User: The target is the Na+-translocating membrane potential-generating system MpsC domain-containing protein from Cyanobacteriota, possibly just one domain of it.

Target sequence: MDTTPSTLLPTAGQIQRHLTQQFQRLYREQLNHATGKITCQLIDDKLLLVIEDSVTKPEQLLVQNGDAALAEQVRADLATALRPQIIQIAEEALDRDVVDILTDATLATGRTGIVIILSAPPDLRPAAKAAQA

Starting binder sequence: MSDFLLNFEDLKEAFGFMLDQLLSDLDPKKQEAVLEKAAKNKEFQELVEQFKEAKAKGSPSSKVEAILTEAEIGVILDEYKKEEMQ

In silico complex, binder last:
Amino acid sequence: MDTTPSTLLPTAGQIQRHLTQQFQRLYREQLNHATGKITCQLIDDKLLLVIEDSVTKPEQLLVQNGDAALAEQVRADLATALRPQIIQIAEEALDRDVVDILTDATLATGRTGIVIILSAPPDLRPAAKAAQA
Amino acid sequence: MSDFLLNFEDLKEAFGFMLDQLLSDLDPKKQEAVLEKAAKNKEFQELVEQFKEAKAKGSPSSKVEAILTEAEIGVILDEYKKEEMQ
């Protein structure tokens, strides 16, 4: 019985909101970019994010200029370069190791998808029926 | 140590993929003309130095900065490419 009492654990909703804020901050601070809505869903050992308006100004300009291949390379390189910080945010928030990250974006519609695979489902306060504080 | 100049070979070594993507449809003489014009541009020079500094640091933040800086360099090169094709 050396586990954290369940009343101290976050609910899924609390952790999803926290992660949304941390990813918004990441984009603002590292990419100088304000995203649109971030949808964040924790499903067992998987964390899913969809980031609206995720494409940076230089990427937009390259696409507008007809240099879609270079814009896509910038997107891929940014995803790779952000990976350590994405891992840190997820591991600190969920108290689990990140096993894998799958990322892609649609530059034409300005959307990024991220799937983060965790070593195990996080410990969460039950929300099914009696998740009262 | 004021002899650091932007030259064609140094730019190709630093930005080879970007230059290939942006300029490979121009013959070599036009590619050189684009790079020569860009090398005289003050903003381009500052971005190249910013890129080199970010690459040298190697932190996660600096890697992101380097990538965005390289993309901005590409936007400027694209502007000069359009001038050369007119």

Advisor: All structures and binding outcomes here are computed predictions, with no experimental measurements behind them.

User: What do the binder edits p.Glu13Lys, p.Phe17Tyr and p.Val64Glu do? Glu13 has no steady contact, Phe17 touches target Leu70 and Gln73, and Val64 touches target Gln30, Ala81 and Leu82.

Advisor: This variant ranks worse than the start. Tyr17 adds a hydrogen bond to target Asp77, and Glu64 one to target Gln85. However, Glu64 puts a charge among the target's leucines, which probably costs more than those bonds return.

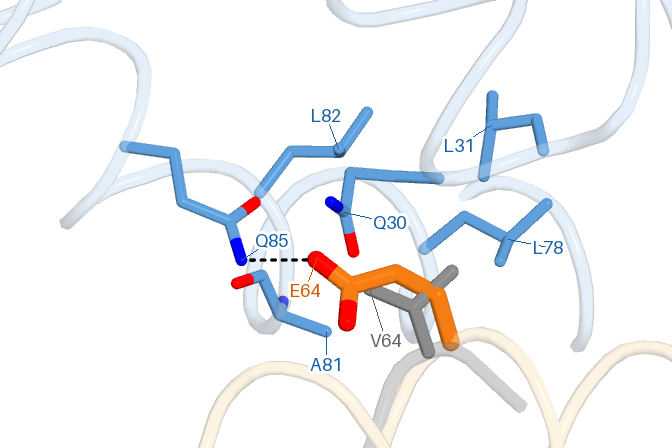
Binder edit p.Val64Glu near target Leu31, Leu78, Leu82 and Gln85, with the old side chain gray, the new one orange and the target blue. In every panel, a dashed line is a polar contact in that particular model; the description keeps to bonds found in a majority of the models.

User: What about p.Leu68Gln with p.Lys82Arg? Leu68 rests on target Leu31, Thr56 and Leu78, and Lys82 hydrogen-bonds to target Asn65.

Advisor: The ranking is about the same, so the start remains the working design. Arg82 keeps the bond. Gln68 still meets both target leucines and hydrogen-bonds to the backbone of Leu31, perhaps compensating for its polarity.

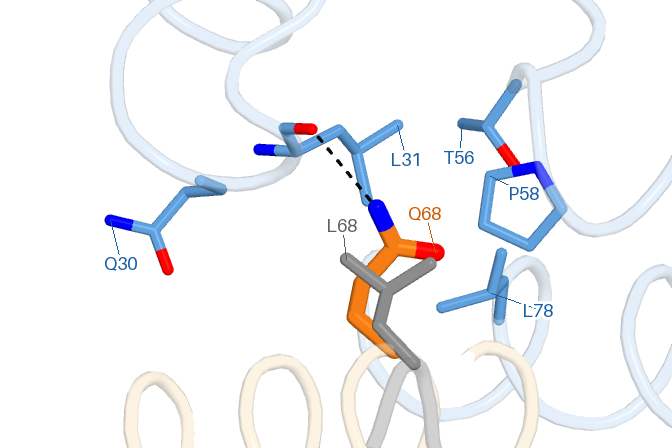
Edit p.Leu68Gln beside target Leu31, Thr56 and Leu78.

User: And p.Gln21Ile, p.Ser61Asn and p.Val64Ala? Gln21 grazes target Ala69 and Leu70, Ser61 hydrogen-bonds to target Gln30, and Val64 lies against target Gln30, Ala81 and Leu82.

Advisor: Together they rank worse. Ile21 settles onto its neighbors, but Asn61 loses the bond and Ala64 hardly reaches the target. Alanine may be too small to fill that spot.

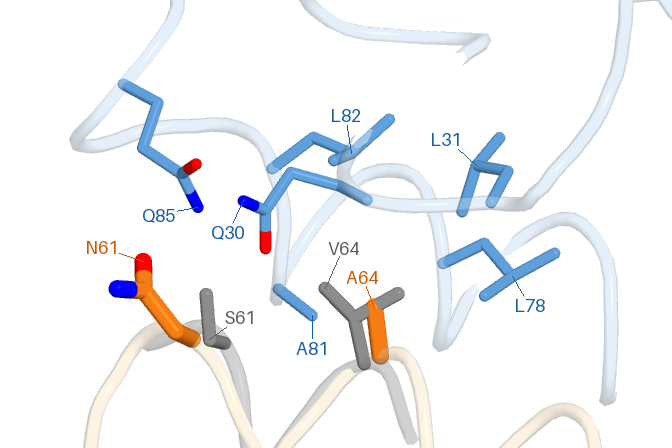
Edits p.Val64Ala and p.Ser61Asn near target Gln30, Ala81 and Leu82.

User: How about p.Phe17Leu and p.Leu22Tyr? Both old residues touch target Leu70, with Phe17 also on Gln73 and Leu22 on Asp67.

Advisor: This pair ranks far worse. Leu17 has no lasting contact, while Tyr22 leaves target Asp67 for Leu62 but keeps Leu70. Either lost contact or added bulk could be unsettling the binder's first helix.

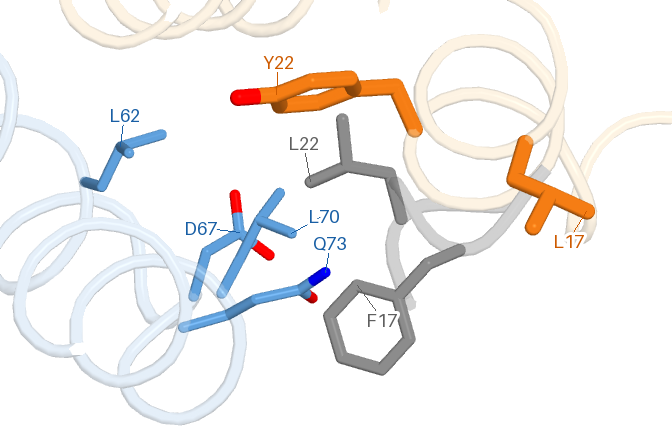
Edits p.Leu22Tyr and p.Phe17Leu with target Leu62, Asp67, Leu70 and Gln73.

User: What happens with p.Leu22Ala, p.Pro60Lys and p.Leu68Asp? Leu22 touches target Asp67 and Leu70, Pro60 skims target Ala81, Pro84 and Gln85, and Leu68 meets target Leu31, Thr56 and Leu78.

Advisor: The variant ranks far worse, with no reliable placement on the target. Removing both leucines and putting a charge against a greasy patch plausibly explains it.

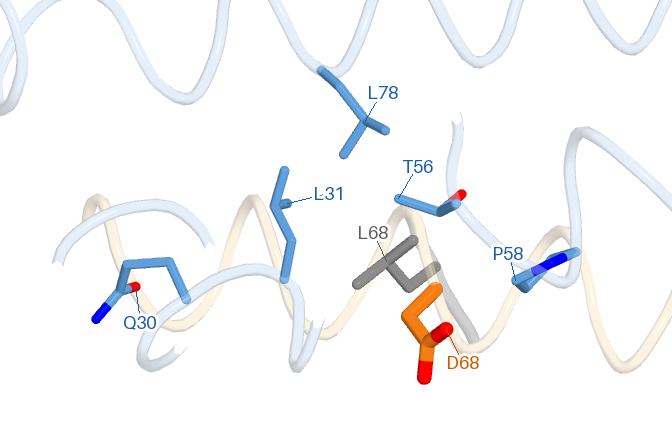
Edit p.Leu68Asp, laid onto the earlier design's pose, near target Leu31, Thr56 and Leu78.

User: And p.Pro60Arg with p.Lys82Tyr? Pro60 only brushes the target around Pro84, while Lys82 bonds to target Asn65.

Advisor: These rank worse. Arg60 leans on target Pro84, but Tyr82 finds no steady partner and binder Ser61 loses its bond to target Gln30. Those losses may outweigh the gain.

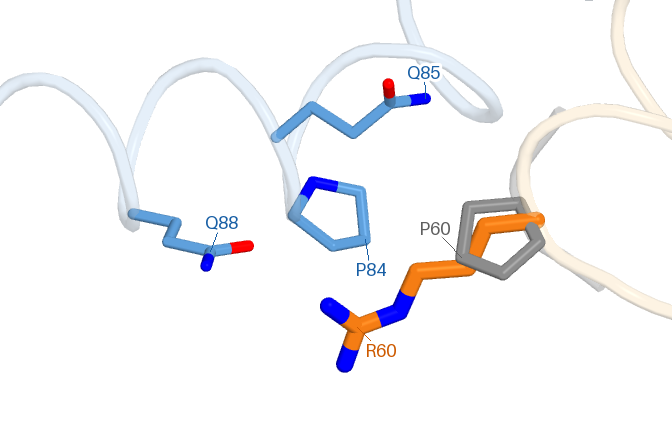
Edit p.Pro60Arg near target Pro84, Gln85 and Gln88.

User: What of p.Met18Ser, p.Leu22Arg and p.Val75Tyr? Met18 touches target Leu70, Leu22 touches target Asp67 and Leu70, and Val75 touches target Leu61 and Leu62.

Advisor: The result ranks far worse, and its position on the target is uncertain. Polar replacements probably strip the cover from target Leu70, and tyrosine may crowd the neighboring leucines.

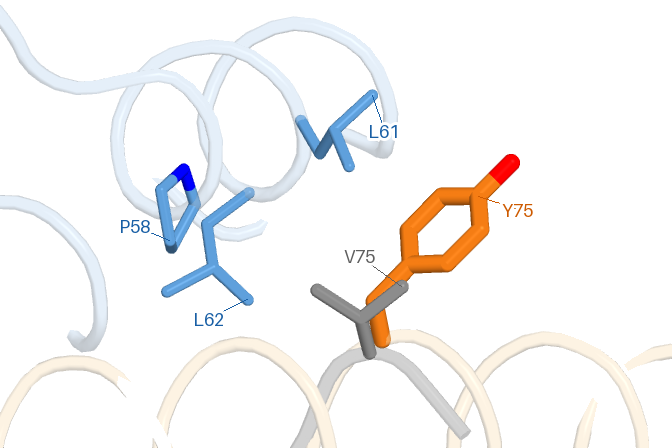
Edit p.Val75Tyr beside target Pro58, Leu61 and Leu62.

User: Consider p.Gln21Leu, p.Ile67Val and p.Lys82Leu. Gln21 grazes target Ala69 and Leu70, Ile67 rests on target Asp77 and Leu78, and Lys82 bonds to target Asn65.

Advisor: This ranks better and becomes the working design. Leu21 lies against target Leu70 and Gln73, although binder Phe17 lets go of Leu70. Val67 keeps the old contacts, Leu82 touches target Asn65, and binder Lys81 gains a salt bridge to target Asp67. The new packing and charge pair may both help, but no edit is isolated.

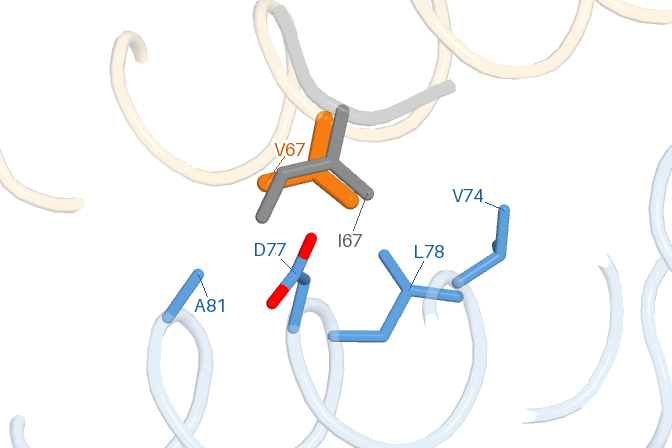
Edit p.Ile67Val near target Val74, Asp77, Leu78 and Ala81.

User: On that design, what do p.Phe17Lys, p.Ala39Leu and p.Ser61Glu do? Phe17 now touches only target Gln73, Ala39 has no steady contact, and Ser61 bonds to target Gln30.

Advisor: They rank better, and the working design takes all three. Lys17 hydrogen-bonds to target Gln73, Glu61 lies along target Gln30 and Gln85, and Leu39 stays off the interface. Long polar side chains seem to suit these glutamines.

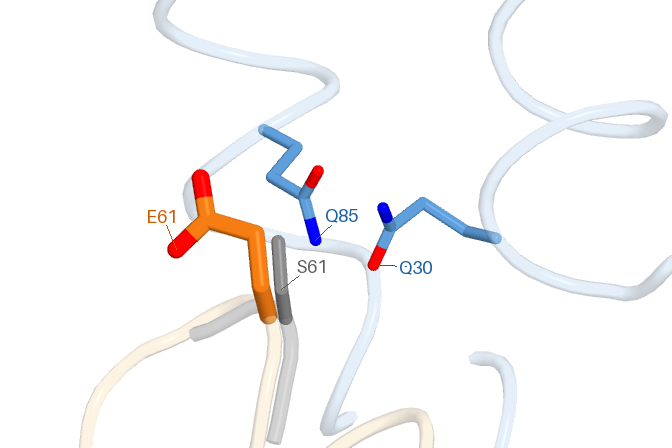
Edit p.Ser61Glu with target Gln30 and Gln85.

User: And p.Lys12Arg with p.Asp78Ser? Lys12 has no steady contact. Asp78 touches target Leu62, bonds to target Asn65 and sits close to target Asp67.

Advisor: The pair ranks better and joins the working design. Ser78 hydrogen-bonds to target Asn65 and Asp67, and binder Glu79 gains a bond to that asparagine. Arg12 makes no contact, so relief of repulsion between the aspartates is the likelier cause.

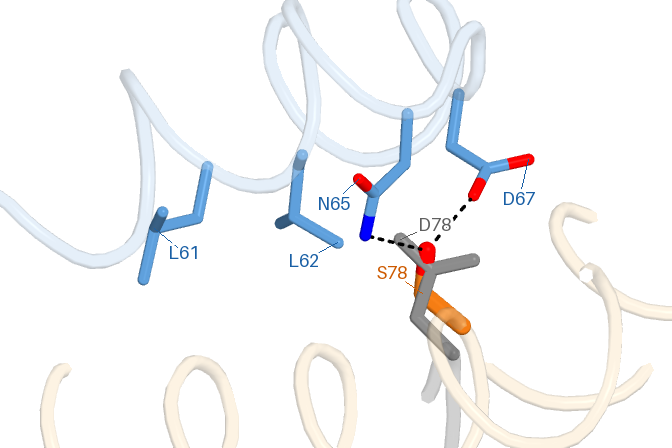
Edit p.Asp78Ser near target Leu62, Asn65 and Asp67.

User: What about p.Gly16Ala, p.Ala56Gly and p.Ser78Ile? Of the old residues, only Ser78 holds the target, at Asn65 and Asp67.

Advisor: This combination ranks worse. Ile78 touches target Leu62 and Asn65, but its side chain cannot hydrogen-bond, and binder Glu79 loses its bond too. Packing seems a poor substitute here, though the other edits could affect the binder's helices.

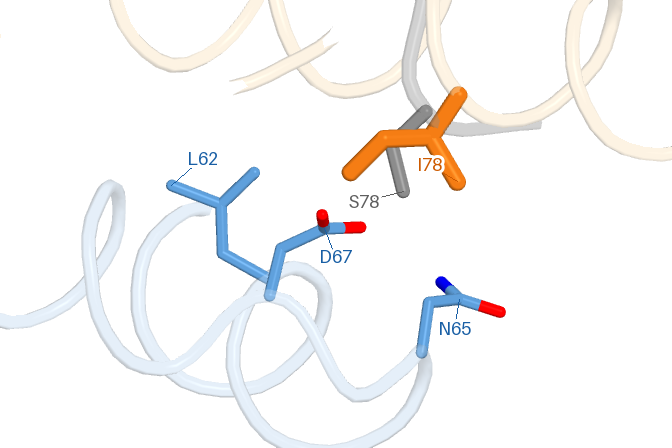
Edit p.Ser78Ile near target Leu62, Asn65 and Asp67.

User: And p.Ser78Arg with p.Glu79Ser? Both old residues bond to target Asn65, and Ser78 also to target Asp67.

Advisor: The variant ranks worse. Arg78 forms a salt bridge with target Asp67 and bonds to the backbone of target Asn65, but binder Lys81 loses its own bridge and Ser79 makes no contact. Arginine may merely displace an existing partner.

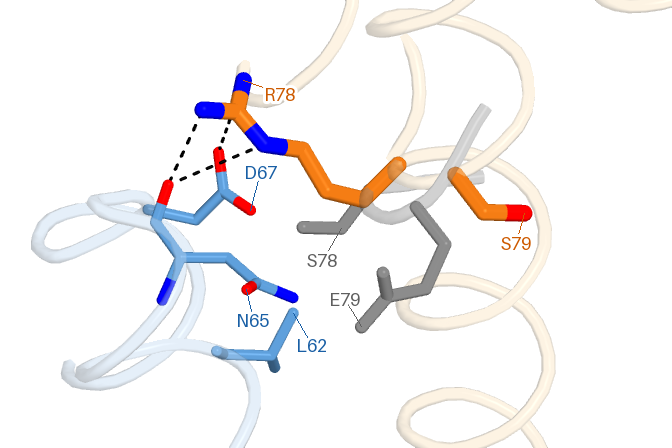
Edits p.Ser78Arg and p.Glu79Ser beside target Asn65 and Asp67.

User: How do p.Leu68Ile and p.Leu82Gly fare? Leu68 meets target Leu31, Thr56 and Leu78, and binder Leu82 touches target Asn65.

Advisor: They rank about level with the working design, which stays. Ile68 preserves those contacts, while Gly82 and binder Glu79 lose touch with target Asn65. The end of this binder helix appears forgiving.

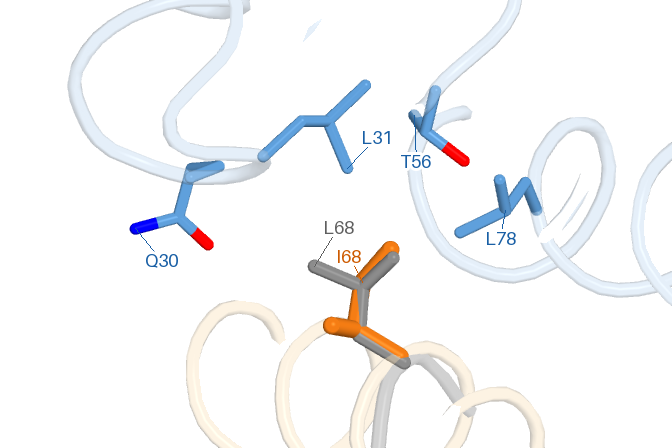
Edit p.Leu68Ile with target Leu31, Thr56 and Leu78.

User: What about p.Glu61Ser, p.Val75Glu and p.Ser78Arg? Glu61 touches target Gln30 and Gln85, Val75 sits on target Pro58, Leu61 and Leu62, and Ser78 bonds to target Asn65 and Asp67.

Advisor: This set ranks far worse. Ser61 regains its bond to target Gln30, but Glu75 keeps only target Leu61, and Arg78 merely touches target Asn65. A charge on that hydrophobic patch is a likely contributor.

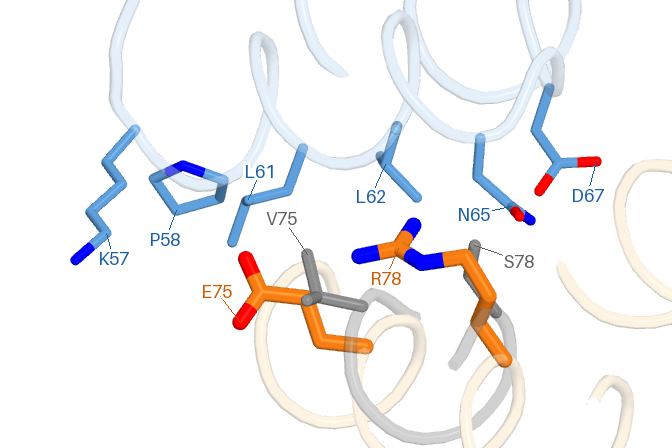
Edits p.Val75Glu and p.Ser78Arg near target Pro58, Leu61, Leu62 and Asn65.

User: And p.Leu68Val, p.Val75Leu and p.Ser78Thr? Leu68 covers target Leu31, Thr56 and Leu78, Val75 covers target Pro58, Leu61 and Leu62, and Ser78 bonds to target Asn65 and Asp67.

Advisor: Although conservative, they rank worse. Leu75 keeps its partners, but Val68 scarcely reaches the target leucines, and Thr78 bonds only to target Asp67. Shorter reach and lost bonding may both matter.

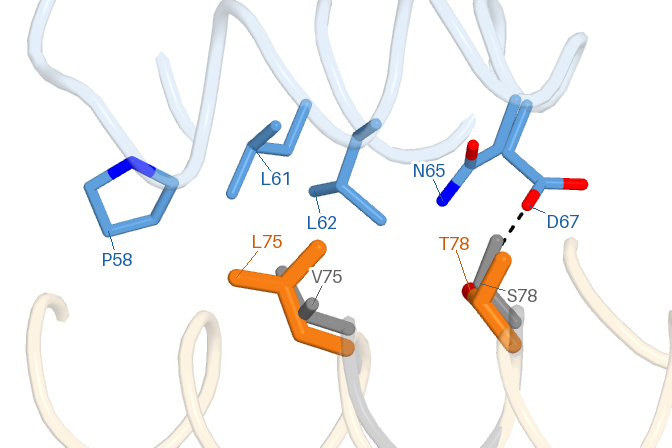
Edits p.Val75Leu and p.Ser78Thr with target Pro58, Leu61, Leu62, Asn65 and Asp67.

User: What do p.Val64Phe and p.Leu68Ile do? Val64 touches target Gln30, Ala81 and Leu82, and Leu68 touches target Leu31, Thr56 and Leu78.

Advisor: These two rank worse. Phe64 spreads onto target Leu31 and Leu78, while Ile68 loses target Leu31, and binder Pro60 and Glu61 also shed contacts. Since isoleucine was tolerated earlier, crowding by the ring is the likelier problem.

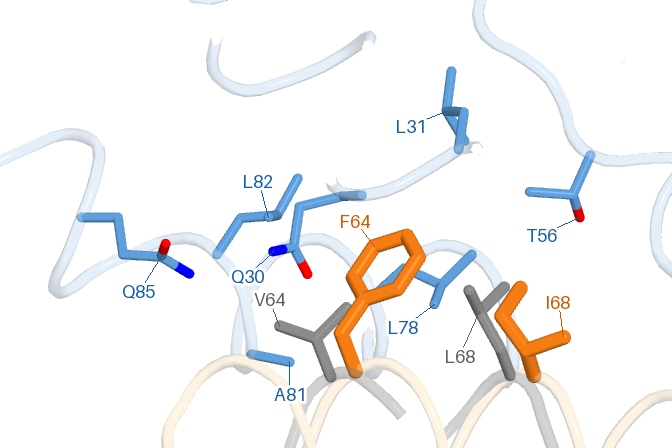
Edits p.Val64Phe and p.Leu68Ile near target Gln30, Leu31, Leu78 and Leu82.

User: And p.Met18Phe, p.Val64Phe and p.Lys81Tyr? Met18 rests on target Leu70, Val64 on target Gln30, Ala81 and Leu82, and Lys81 pairs with target Asp67.

Advisor: The variant ranks far worse, with no dependable model of the complex. Added aromatic bulk and the removal of a salt bridge could each contribute.

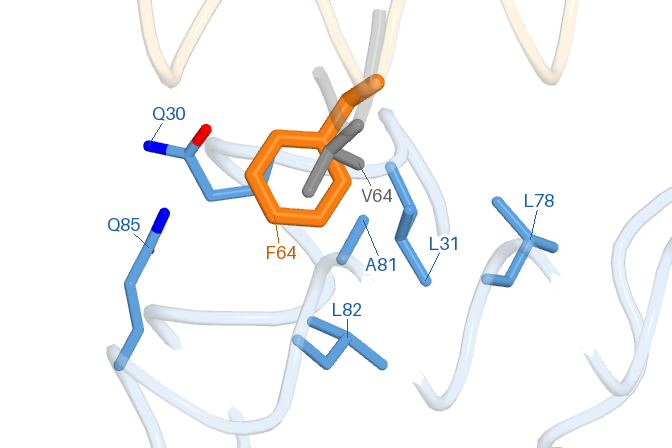
Edit p.Val64Phe near target Gln30, Leu31, Ala81 and Leu82.

User: Which design is best overall?

Advisor: It is the one carrying p.Lys12Arg, p.Phe17Lys, p.Gln21Leu, p.Ala39Leu, p.Ser61Glu, p.Ile67Val, p.Asp78Ser and p.Lys82Leu. It ranks far better than the start, and its interface is predicted with confidence.

Final binder sequence: MSDFLLNFEDLREAFGKMLDLLLSDLDPKKQEAVLEKALKNKEFQELVEQFKEAKAKGSPESKVEAVLTEAEIGVILSEYKLEEMQ

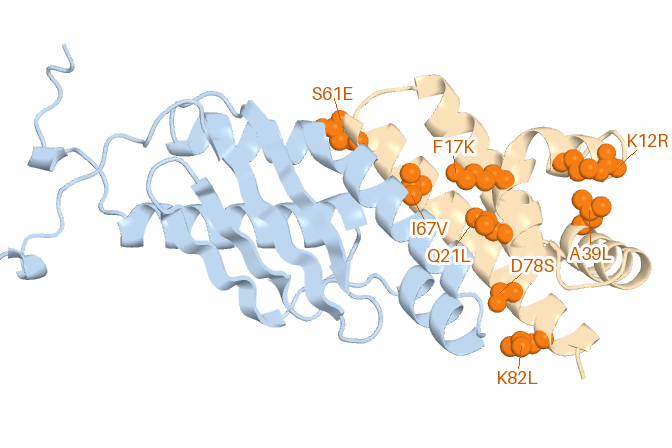
The whole final complex, with the target pale blue, the binder pale orange and side chains that differ from the start as orange spheres.

User: What does this target want from a binder?

Advisor: The predictions favor modestly sized hydrophobic side chains along the binder's fourth helix. Val64, Val67, Leu68, Ala71 and Val75 cover the target surface around Leu31, Pro58, Leu61, Leu62, Val74, Leu78 and Leu82, with isoleucine or glutamine apparently tolerated at binder position 68. From the first helix, Met18, Leu21 and Leu22 cover target Leu70.

At the edges they favor polar partners: binder Lys17 for target Gln73, Glu61 for target Gln30 and Gln85, a small, uncharged Ser78 for target Asn65 and Asp67, and Lys81 for that same aspartate.

Most edits come in groups, so individual effects are inferred. The predictions argue against acids at binder positions 64, 68, 75 and 78, aromatic rings at 22, 64 and 75, and shrinking the side chains at 22, 64 and 68.